# Sequence replacements in a nanobody against a thioredoxin domain-containing protein

The target is a thioredoxin domain-containing protein from candidate division MSBL1; the binder is a nanobody. Residues are numbered sequentially along each chain as shown.

Target sequence: MDDTVELNDKNFVEEVLEHDGPVFVDFWGSWCTACQQMEPVVTELEKKYDGEEIKIGHLNIDKNPQISSKYEIEETPTHILFENGEVVERQMGAMAKRQLEKMFQKVLDG

Starting nanobody sequence: DVQLVESGGGLVQPGGSLRLSCAASESTLDRYKIAWYRQGPGEQRELVAVILSSGITFYADSVKGRFTISRDNAKNMVYLLMSNLRPEDTAVYYCNRGRGAPWGQGTQVTVSS

Folding the sequences together gives this model.
Amino acid sequence: MDDTVELNDKNFVEEVLEHDGPVFVDFWGSWCTACQQMEPVVTELEKKYDGEEIKIGHLNIDKNPQISSKYEIEETPTHILFENGEVVERQMGAMAKRQLEKMFQKVLDG
Amino acid sequence: DVQLVESGGGLVQPGGSLRLSCAASESTLDRYKIAWYRQGPGEQRELVAVILSSGITFYADSVKGRFTISRDNAKNMVYLLMSNLRPEDTAVYYCNRGRGAPWGQGTQVTVSS
């Protein structure tokens, strides 16, 4: 539960910016075919990293225009890695599991 | 770690304005997210505003349109400009960078007619 969270314009600051530790955010869209293709990969990584070292959140850009606009999300899926409230890495478009796992490992390795 | 020092509080009438300042003694603030919080009498500390190193800002709903957070990297300062103050804004105000950083003494803002 605490490791995966549905993000929105109202809770983003608390769940991402105020979180003590790394947060991975999956920005997705309704009717996004690439997002559907990435879903099993993200779900597998959520299970693998189920624990206390990285928090994972999902944000629907169609329902959350304030956060989407502030981070200039122009393509989905977009994956952003946060640490201490700041962007550490940003990747646009679908990517292979290996590439996504490298993002996770970067913050876990420090 | 970095000691943050709050200043600029005071007694002000409803509708008035104050500018709070947040300074660091040993390091630059320009790489950090800085947030202002407040704690009223008998209340828990609550988030008021956030400014990211990029300059992106966020505000609590209770202060949107009245408070402005800003940074001046040349002076190594973060500010909270409070306008149209109300009695419910009365609190001790704190700035903090997160990650378990220690809290400062805060600066008291009292809005009273």

All structures and all gains, losses and ties described below were computed; none was measured.

## Step 1: S53G

S53G replaced a CDR2 serine with glycine in the starting design, which was the first current lead. The modified binder was predicted to be looser than that lead. S53 had hydrogen-bonded to target E86 through both its backbone and its side chain, whereas G53 could not be placed reliably. Glycine has no side chain to offer E86 and gives a loop more freedom, which may account for the loss. S53 was kept.

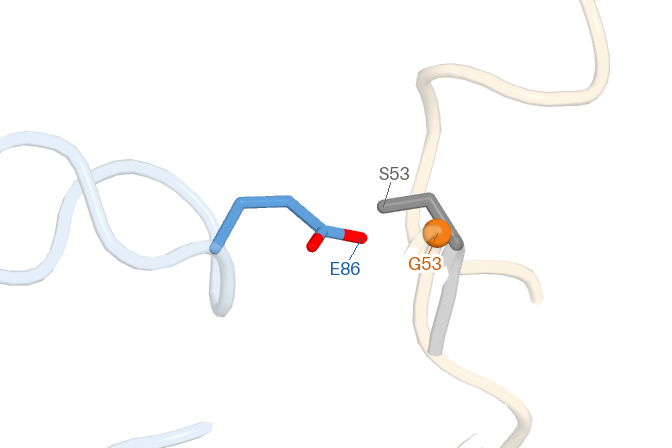
Close-up of S53G beside target E86, with the old side chain in gray, the new one in orange and the target in blue. Each close-up shows one of several predicted models, with close polar atoms joined by dashes; the text follows the consensus of the predictions, so the two can differ.

## Step 2: Y32Q/V50L

This step joined Y32Q in CDR1 to V50L in CDR2. On this binder, the pair was predicted to bind the target more tightly. Residue 32 stayed at the margin of target E86 before and after. V50 had only skimmed target V13 and E18, while L50 lay firmly against target L17, as might be expected of a larger hydrophobic side chain. Nearby, binder K33 exchanged its salt bridge with target E18 and its packing on G85 for a hydrogen bond to the backbone of N84, and binder R99 took up a salt bridge with E18. The two replacements were not separated, so neither can be credited alone. Both were carried forward.

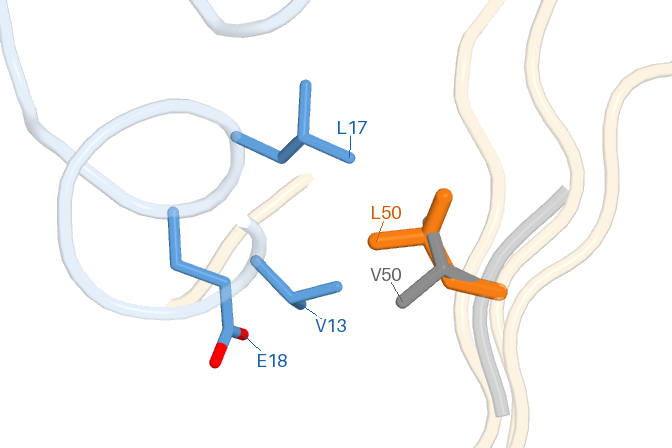
Close-up of V50L with target residues V13, L17 and E18.

## Step 3: L52T

L52T placed a smaller, polar side chain in CDR2. It appeared beneficial to binding in the predictions. The direct contacts do not explain this: both L52 and T52 made only light contact with target Y71, G85 and E86. The changes lay next door, where binder K33 regained packing against G85 but lost its hydrogen bond to the N84 backbone, and binder I56 reached Y71. Threonine's polarity may simply suit a shallow site beside the acidic E86. T52 joined the current lead.

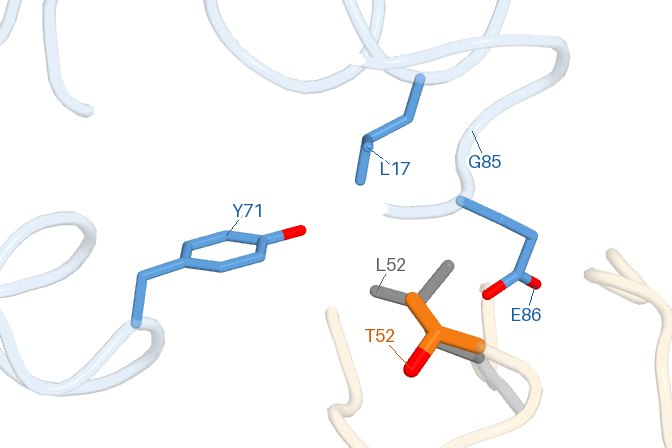
Close-up of L52T with target residues L17, Y71, G85 and E86.

## Step 4: R97Q

R97Q exchanged a charged CDR3 side chain for a neutral polar one. The call for this replacement was flat: predicted binding neither rose nor fell. R97 had only grazed target N84, while the backbone of Q97 formed a hydrogen bond to that residue. The added bond brought no predicted advantage, and the contacts do not show why. The current lead kept R97.

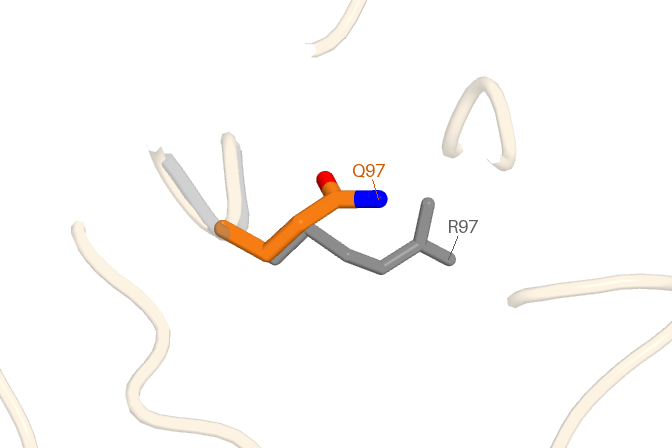
Close-up of R97Q, where no target residue is close enough to be drawn.

## Step 5: R31N/I56L

Here R31N in CDR1 was combined with I56L in CDR2. Predicted affinity showed no departure from the current lead. R31 had been only marginally near target E86, and N31 had no lasting contact at all. I56 had rested on target K70 and Y71; L56 kept Y71 but not K70, and binder K33 again lost its packing on G85. Isoleucine and leucine are alike in size and hydrophobicity, which may be why so little changed overall. Neither replacement was adopted.

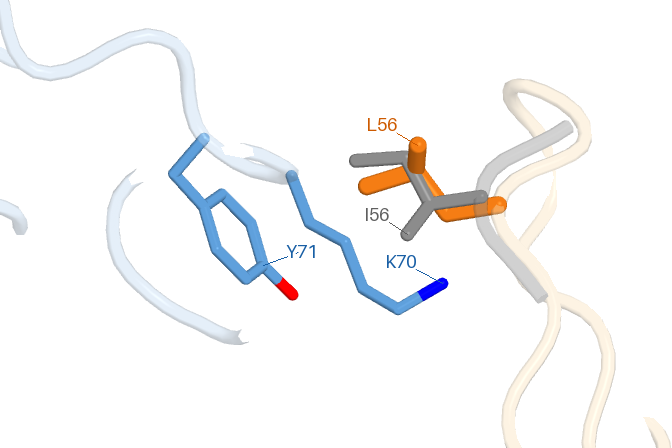
Close-up of I56L with target residues K70 and Y71.

## Step 6: F58M

F58M replaced a CDR2 aromatic ring with a flexible, hydrophobic chain. It probably left the nanobody binding the target less tightly, according to the model. F58 had been packed among target V13, L17, I67, K70 and Y71. M58 retained the first four of these neighbors but lost Y71. The missing ring is a plausible reason, since methionine is still hydrophobic but cannot stack as an aromatic side chain can. F58 stayed.

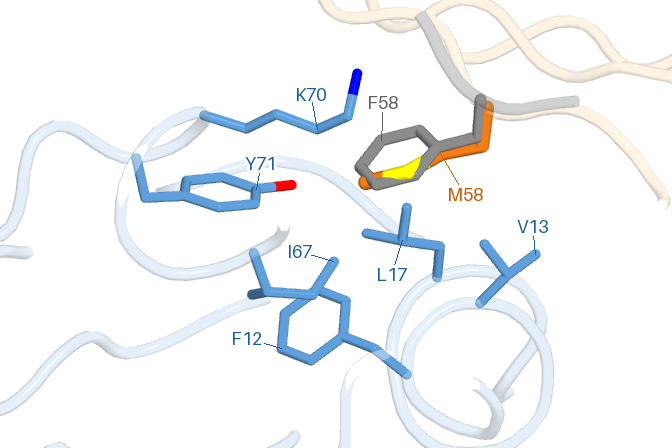
Close-up of F58M with target residues F12, V13, L17, I67, K70 and Y71.

## Step 7: F58N

F58N put a small, polar side chain at the same CDR2 position. The resulting binder was predicted to be much looser than the current lead. F58's contacts with target V13, L17, I67, K70 and Y71 had no dependable counterpart, because the model did not settle on a placement for N58. Asparagine is poorly matched to a largely hydrophobic surface, a likely reason for the large drop. F58 was again retained.

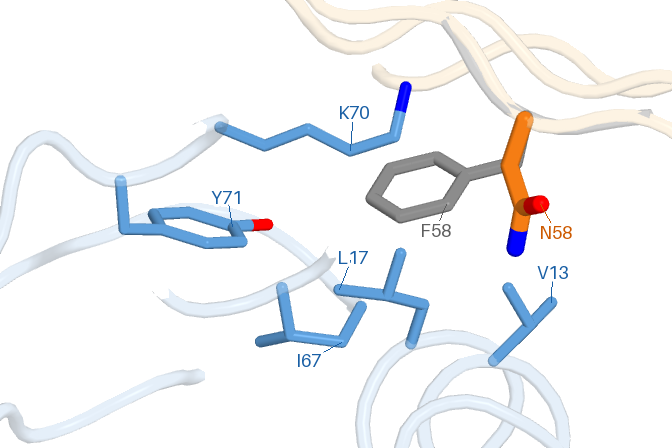
Close-up of F58N, laid onto the earlier design's pose, with target residues V13, L17, I67, K70 and Y71.

## Step 8: T52S/F58L

This step changed two CDR2 residues, T52S and F58L. With both in place, the nanobody was predicted to bind the target far more loosely. T52 had made slight contact with target Y71, G85 and E86, and F58 had its broad set of contacts around V13, L17, I67, K70 and Y71. Neither new residue could be positioned with confidence. Leucine is hydrophobic but lacks an aromatic ring, which may have contributed; the share due to T52S is unknown. Both changes were dropped.

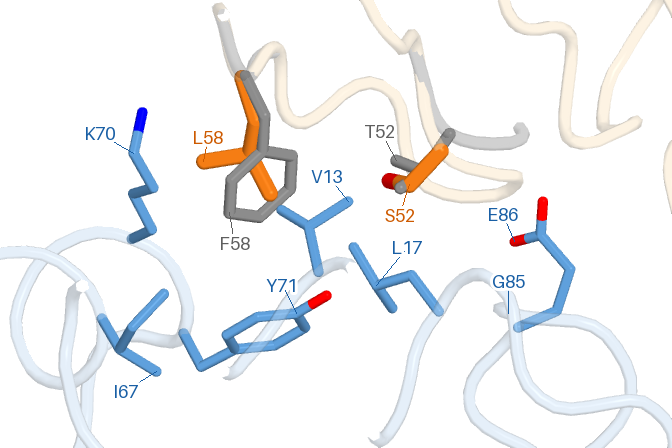
Close-up of T52S/F58L, laid onto the earlier design's pose, with target residues V13, L17, I67, K70, Y71, G85 and E86.

## Step 9: L50D/R99L

L50D in CDR2 was paired with R99L in CDR3. Together they appeared strongly detrimental to predicted binding. L50 had packed against target L17, and R99 had come only slightly within reach of target D20; the model gave no trustworthy position for either replacement. An acidic side chain is ill suited to the hydrophobic L17, which may explain part of the loss, but the two effects cannot be told apart. The current lead kept L50 and R99.

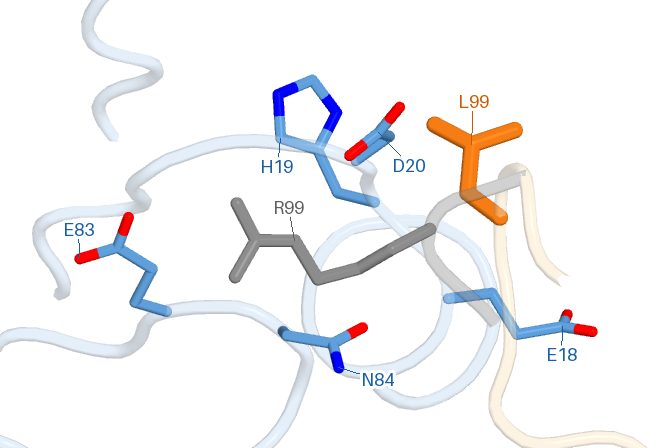
Close-up of R99L, laid onto the earlier design's pose, with target residues E18, H19, D20, E83 and N84.

## Step 10: K33M/R99H

K33M in CDR1 was introduced together with R99H in CDR3. The call here was up, with tighter binding predicted. K33 had hydrogen-bonded through its side chain to the backbone of target L17, packed on L17 and G85, and made a backbone hydrogen bond to E86. M33 kept the L17 packing and the E86 bond. R99 had lightly met target D20, whereas H99 hydrogen-bonded to the backbone of L17 and H19 and packed against E18, D20 and N84. Histidine can both hydrogen-bond and pack, a plausible source of the gain, although K33M was never tested apart from it. Both replacements entered the current lead.

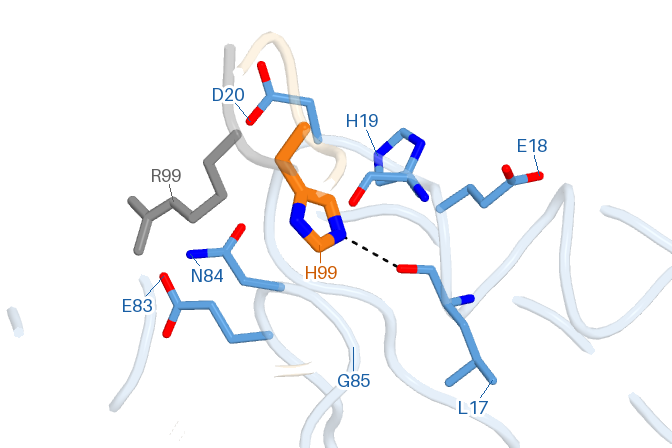
Close-up of R99H with target residues L17, E18, H19, D20, E83, N84 and G85.

## Step 11: T57L

T57L exchanged a small polar CDR2 residue for a larger hydrophobic one. Predicted affinity declined from the current lead. The residue's own contact survived, since both T57 and L57 made a backbone hydrogen bond to target K70. The losses were elsewhere: M33's backbone bond to target E86 disappeared, as did both of S53's hydrogen bonds to E86. The bulkier leucine may have disturbed the loop's fit. T57 remained.

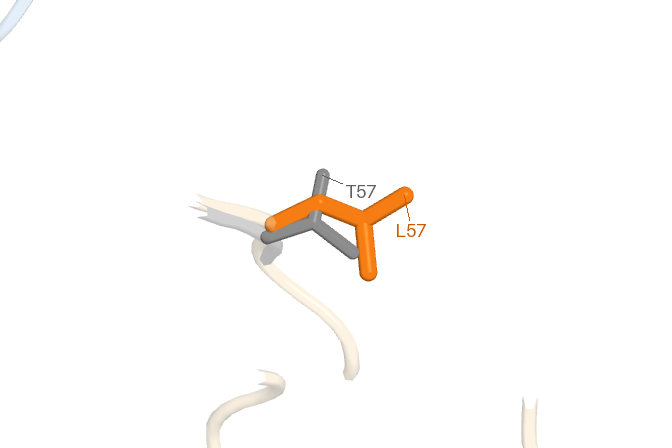
Close-up of T57L, where no target residue is close enough to be drawn.

## Step 12: S54D

S54D added a negative charge in CDR2. It probably left the nanobody binding the target just as tightly, by prediction. S54 and D54 alike sat at the fringe of target E86. Like charges repel, but contact this slight may leave little for the new charge to affect. S54 was kept.

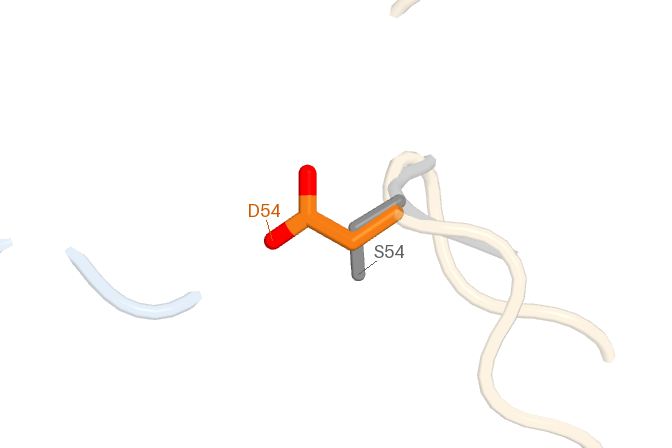
Close-up of S54D, where no target residue is close enough to be drawn.

## Step 13: Q32E/F58W

Q32E in CDR1 was combined with F58W in CDR2. The double variant was predicted to be far looser than the current lead. Q32 had touched target E86 only lightly, while F58 had packed on target V13, L17, I67, K70 and Y71. Neither E32 nor W58 had a reliable modelled position. Tryptophan is aromatic but larger than phenylalanine, so it may not fit the same space; E32 also adds a negative charge near E86, and the two effects remain entangled. Neither was carried forward.

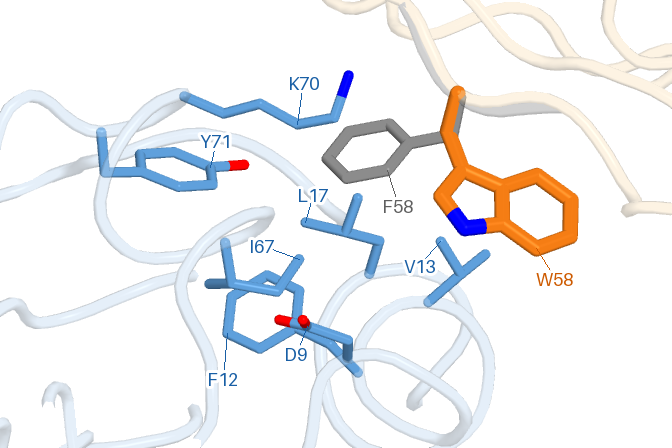
Close-up of F58W, laid onto the earlier design's pose, with target residues D9, F12, V13, L17, I67, K70 and Y71.

## Step 14: M33Y/S53K

M33Y in CDR1 was joined to S53K in CDR2. With this pair, the nanobody was predicted to bind the target more loosely. M33 had packed on target L17 and made a backbone hydrogen bond to E86; Y33 packed on E18 instead. K53 kept S53's backbone bond to E86 and packed on that residue, but the side-chain bond was gone. Binder H99 also lost its hydrogen bonds to the backbone of L17 and H19. Tyrosine's bulk may have displaced these neighbors, though S53K cannot be excluded as a cause. M33 and S53 were retained.

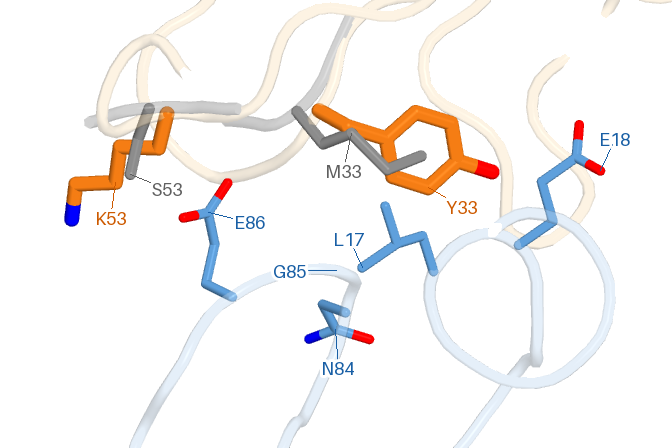
Close-up of M33Y/S53K with target residues L17, E18, N84, G85 and E86.

## Step 15: S53Y

S53Y put a large aromatic side chain in CDR2. It appeared inconsequential for predicted binding. Y53 preserved the backbone hydrogen bond to target E86 but not the side-chain bond that S53 had made. Binder M33 meanwhile gained packing on target G85, which may have offset the loss. S53 stayed in the current lead.

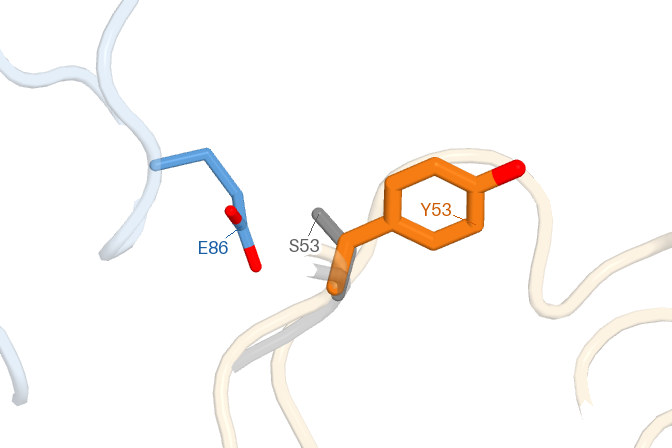
Close-up of S53Y beside target E86.

## Step 16: F58Y/H99D

F58Y in CDR2 was tested with H99D in CDR3. The call was sharply down for predicted binding. F58 had packed on target V13, L17, I67, K70 and Y71, and H99 had bonded to the backbone of L17 and H19 while packing on E18, D20 and N84. Neither new side chain was placed reliably. Aspartate's negative charge would probably be unwelcome beside target E18 and D20, but the cost of tyrosine's added hydroxyl cannot be isolated. F58 and H99 were kept.

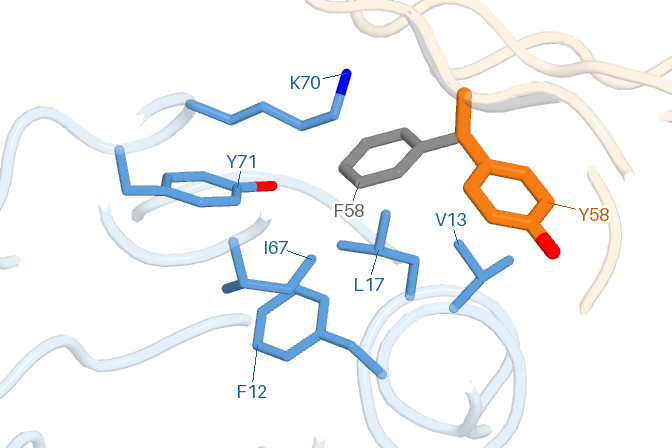
Close-up of F58Y, laid onto the earlier design's pose, with target residues F12, V13, L17, I67, K70 and Y71.

## Step 17: I56A/F58V

I56A and F58V shortened two hydrophobic CDR2 side chains at once. Predicted affinity fell far below that of the current lead. I56 had packed on target K70 and Y71, and F58 on those two residues plus V13, L17 and I67. No dependable position emerged for A56 or V58. Both replacements are smaller, so lost hydrophobic contact is a likely reason, with the contributions unresolved. Neither was adopted.

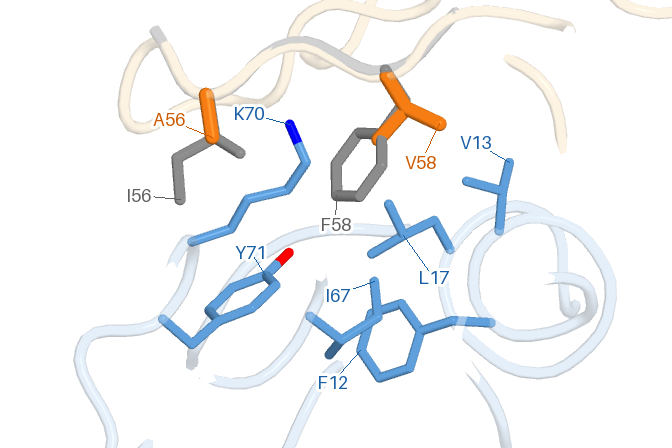
Close-up of I56A/F58V, laid onto the earlier design's pose, with target residues F12, V13, L17, I67, K70 and Y71.

## Final design and what the target favors

The overall best was the design reached at step 10, carrying Y32Q, K33M, V50L, L52T and R99H. It was predicted to bind far better than the starting nanobody, with moderate confidence in its modelled interface.

Final nanobody sequence: DVQLVESGGGLVQPGGSLRLSCAASESTLDRQMIAWYRQGPGEQRELVALITSSGITFYADSVKGRFTISRDNAKNMVYLLMSNLRPEDTAVYYCNRGHGAPWGQGTQVTVSS

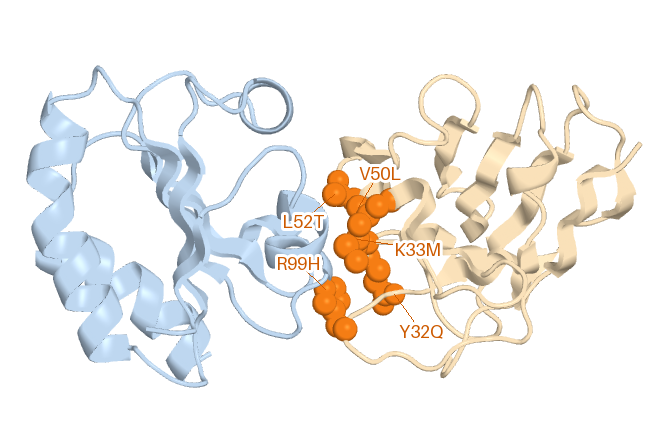
The whole final complex, with the target in pale blue, the binder in pale orange and the side chains that differ from the start as orange spheres.

The predictions favor a hydrophobic CDR2 surface against the target's V13, L17, I67, K70 and Y71. Position 58 is its center, and phenylalanine is preferred there. Methionine and asparagine each lost ground alone; leucine, tryptophan, tyrosine and valine did so only in combinations, so their individual costs are less certain. Leucine at 50 suits L17, while aspartate there is best avoided, with the caution that both were tested alongside other changes. At 56, isoleucine or leucine appears acceptable; alanine is doubtful.

Around target E86, the predictions favor a residue with a side chain at 53: serine and tyrosine were equivalent, glycine was worse, and lysine was tested only with M33Y. Threonine is favored over leucine at 52 and over leucine at 57. At 33, methionine belongs to the best combination, while tyrosine is suspect.

In CDR3, histidine at 99 can meet the backbone of L17 and H19 beside the acidic E18 and D20. Leucine and aspartate there accompanied large predicted losses, though never alone. Positions 54 and 97 tolerated the changes tried, and so offer little obvious leverage.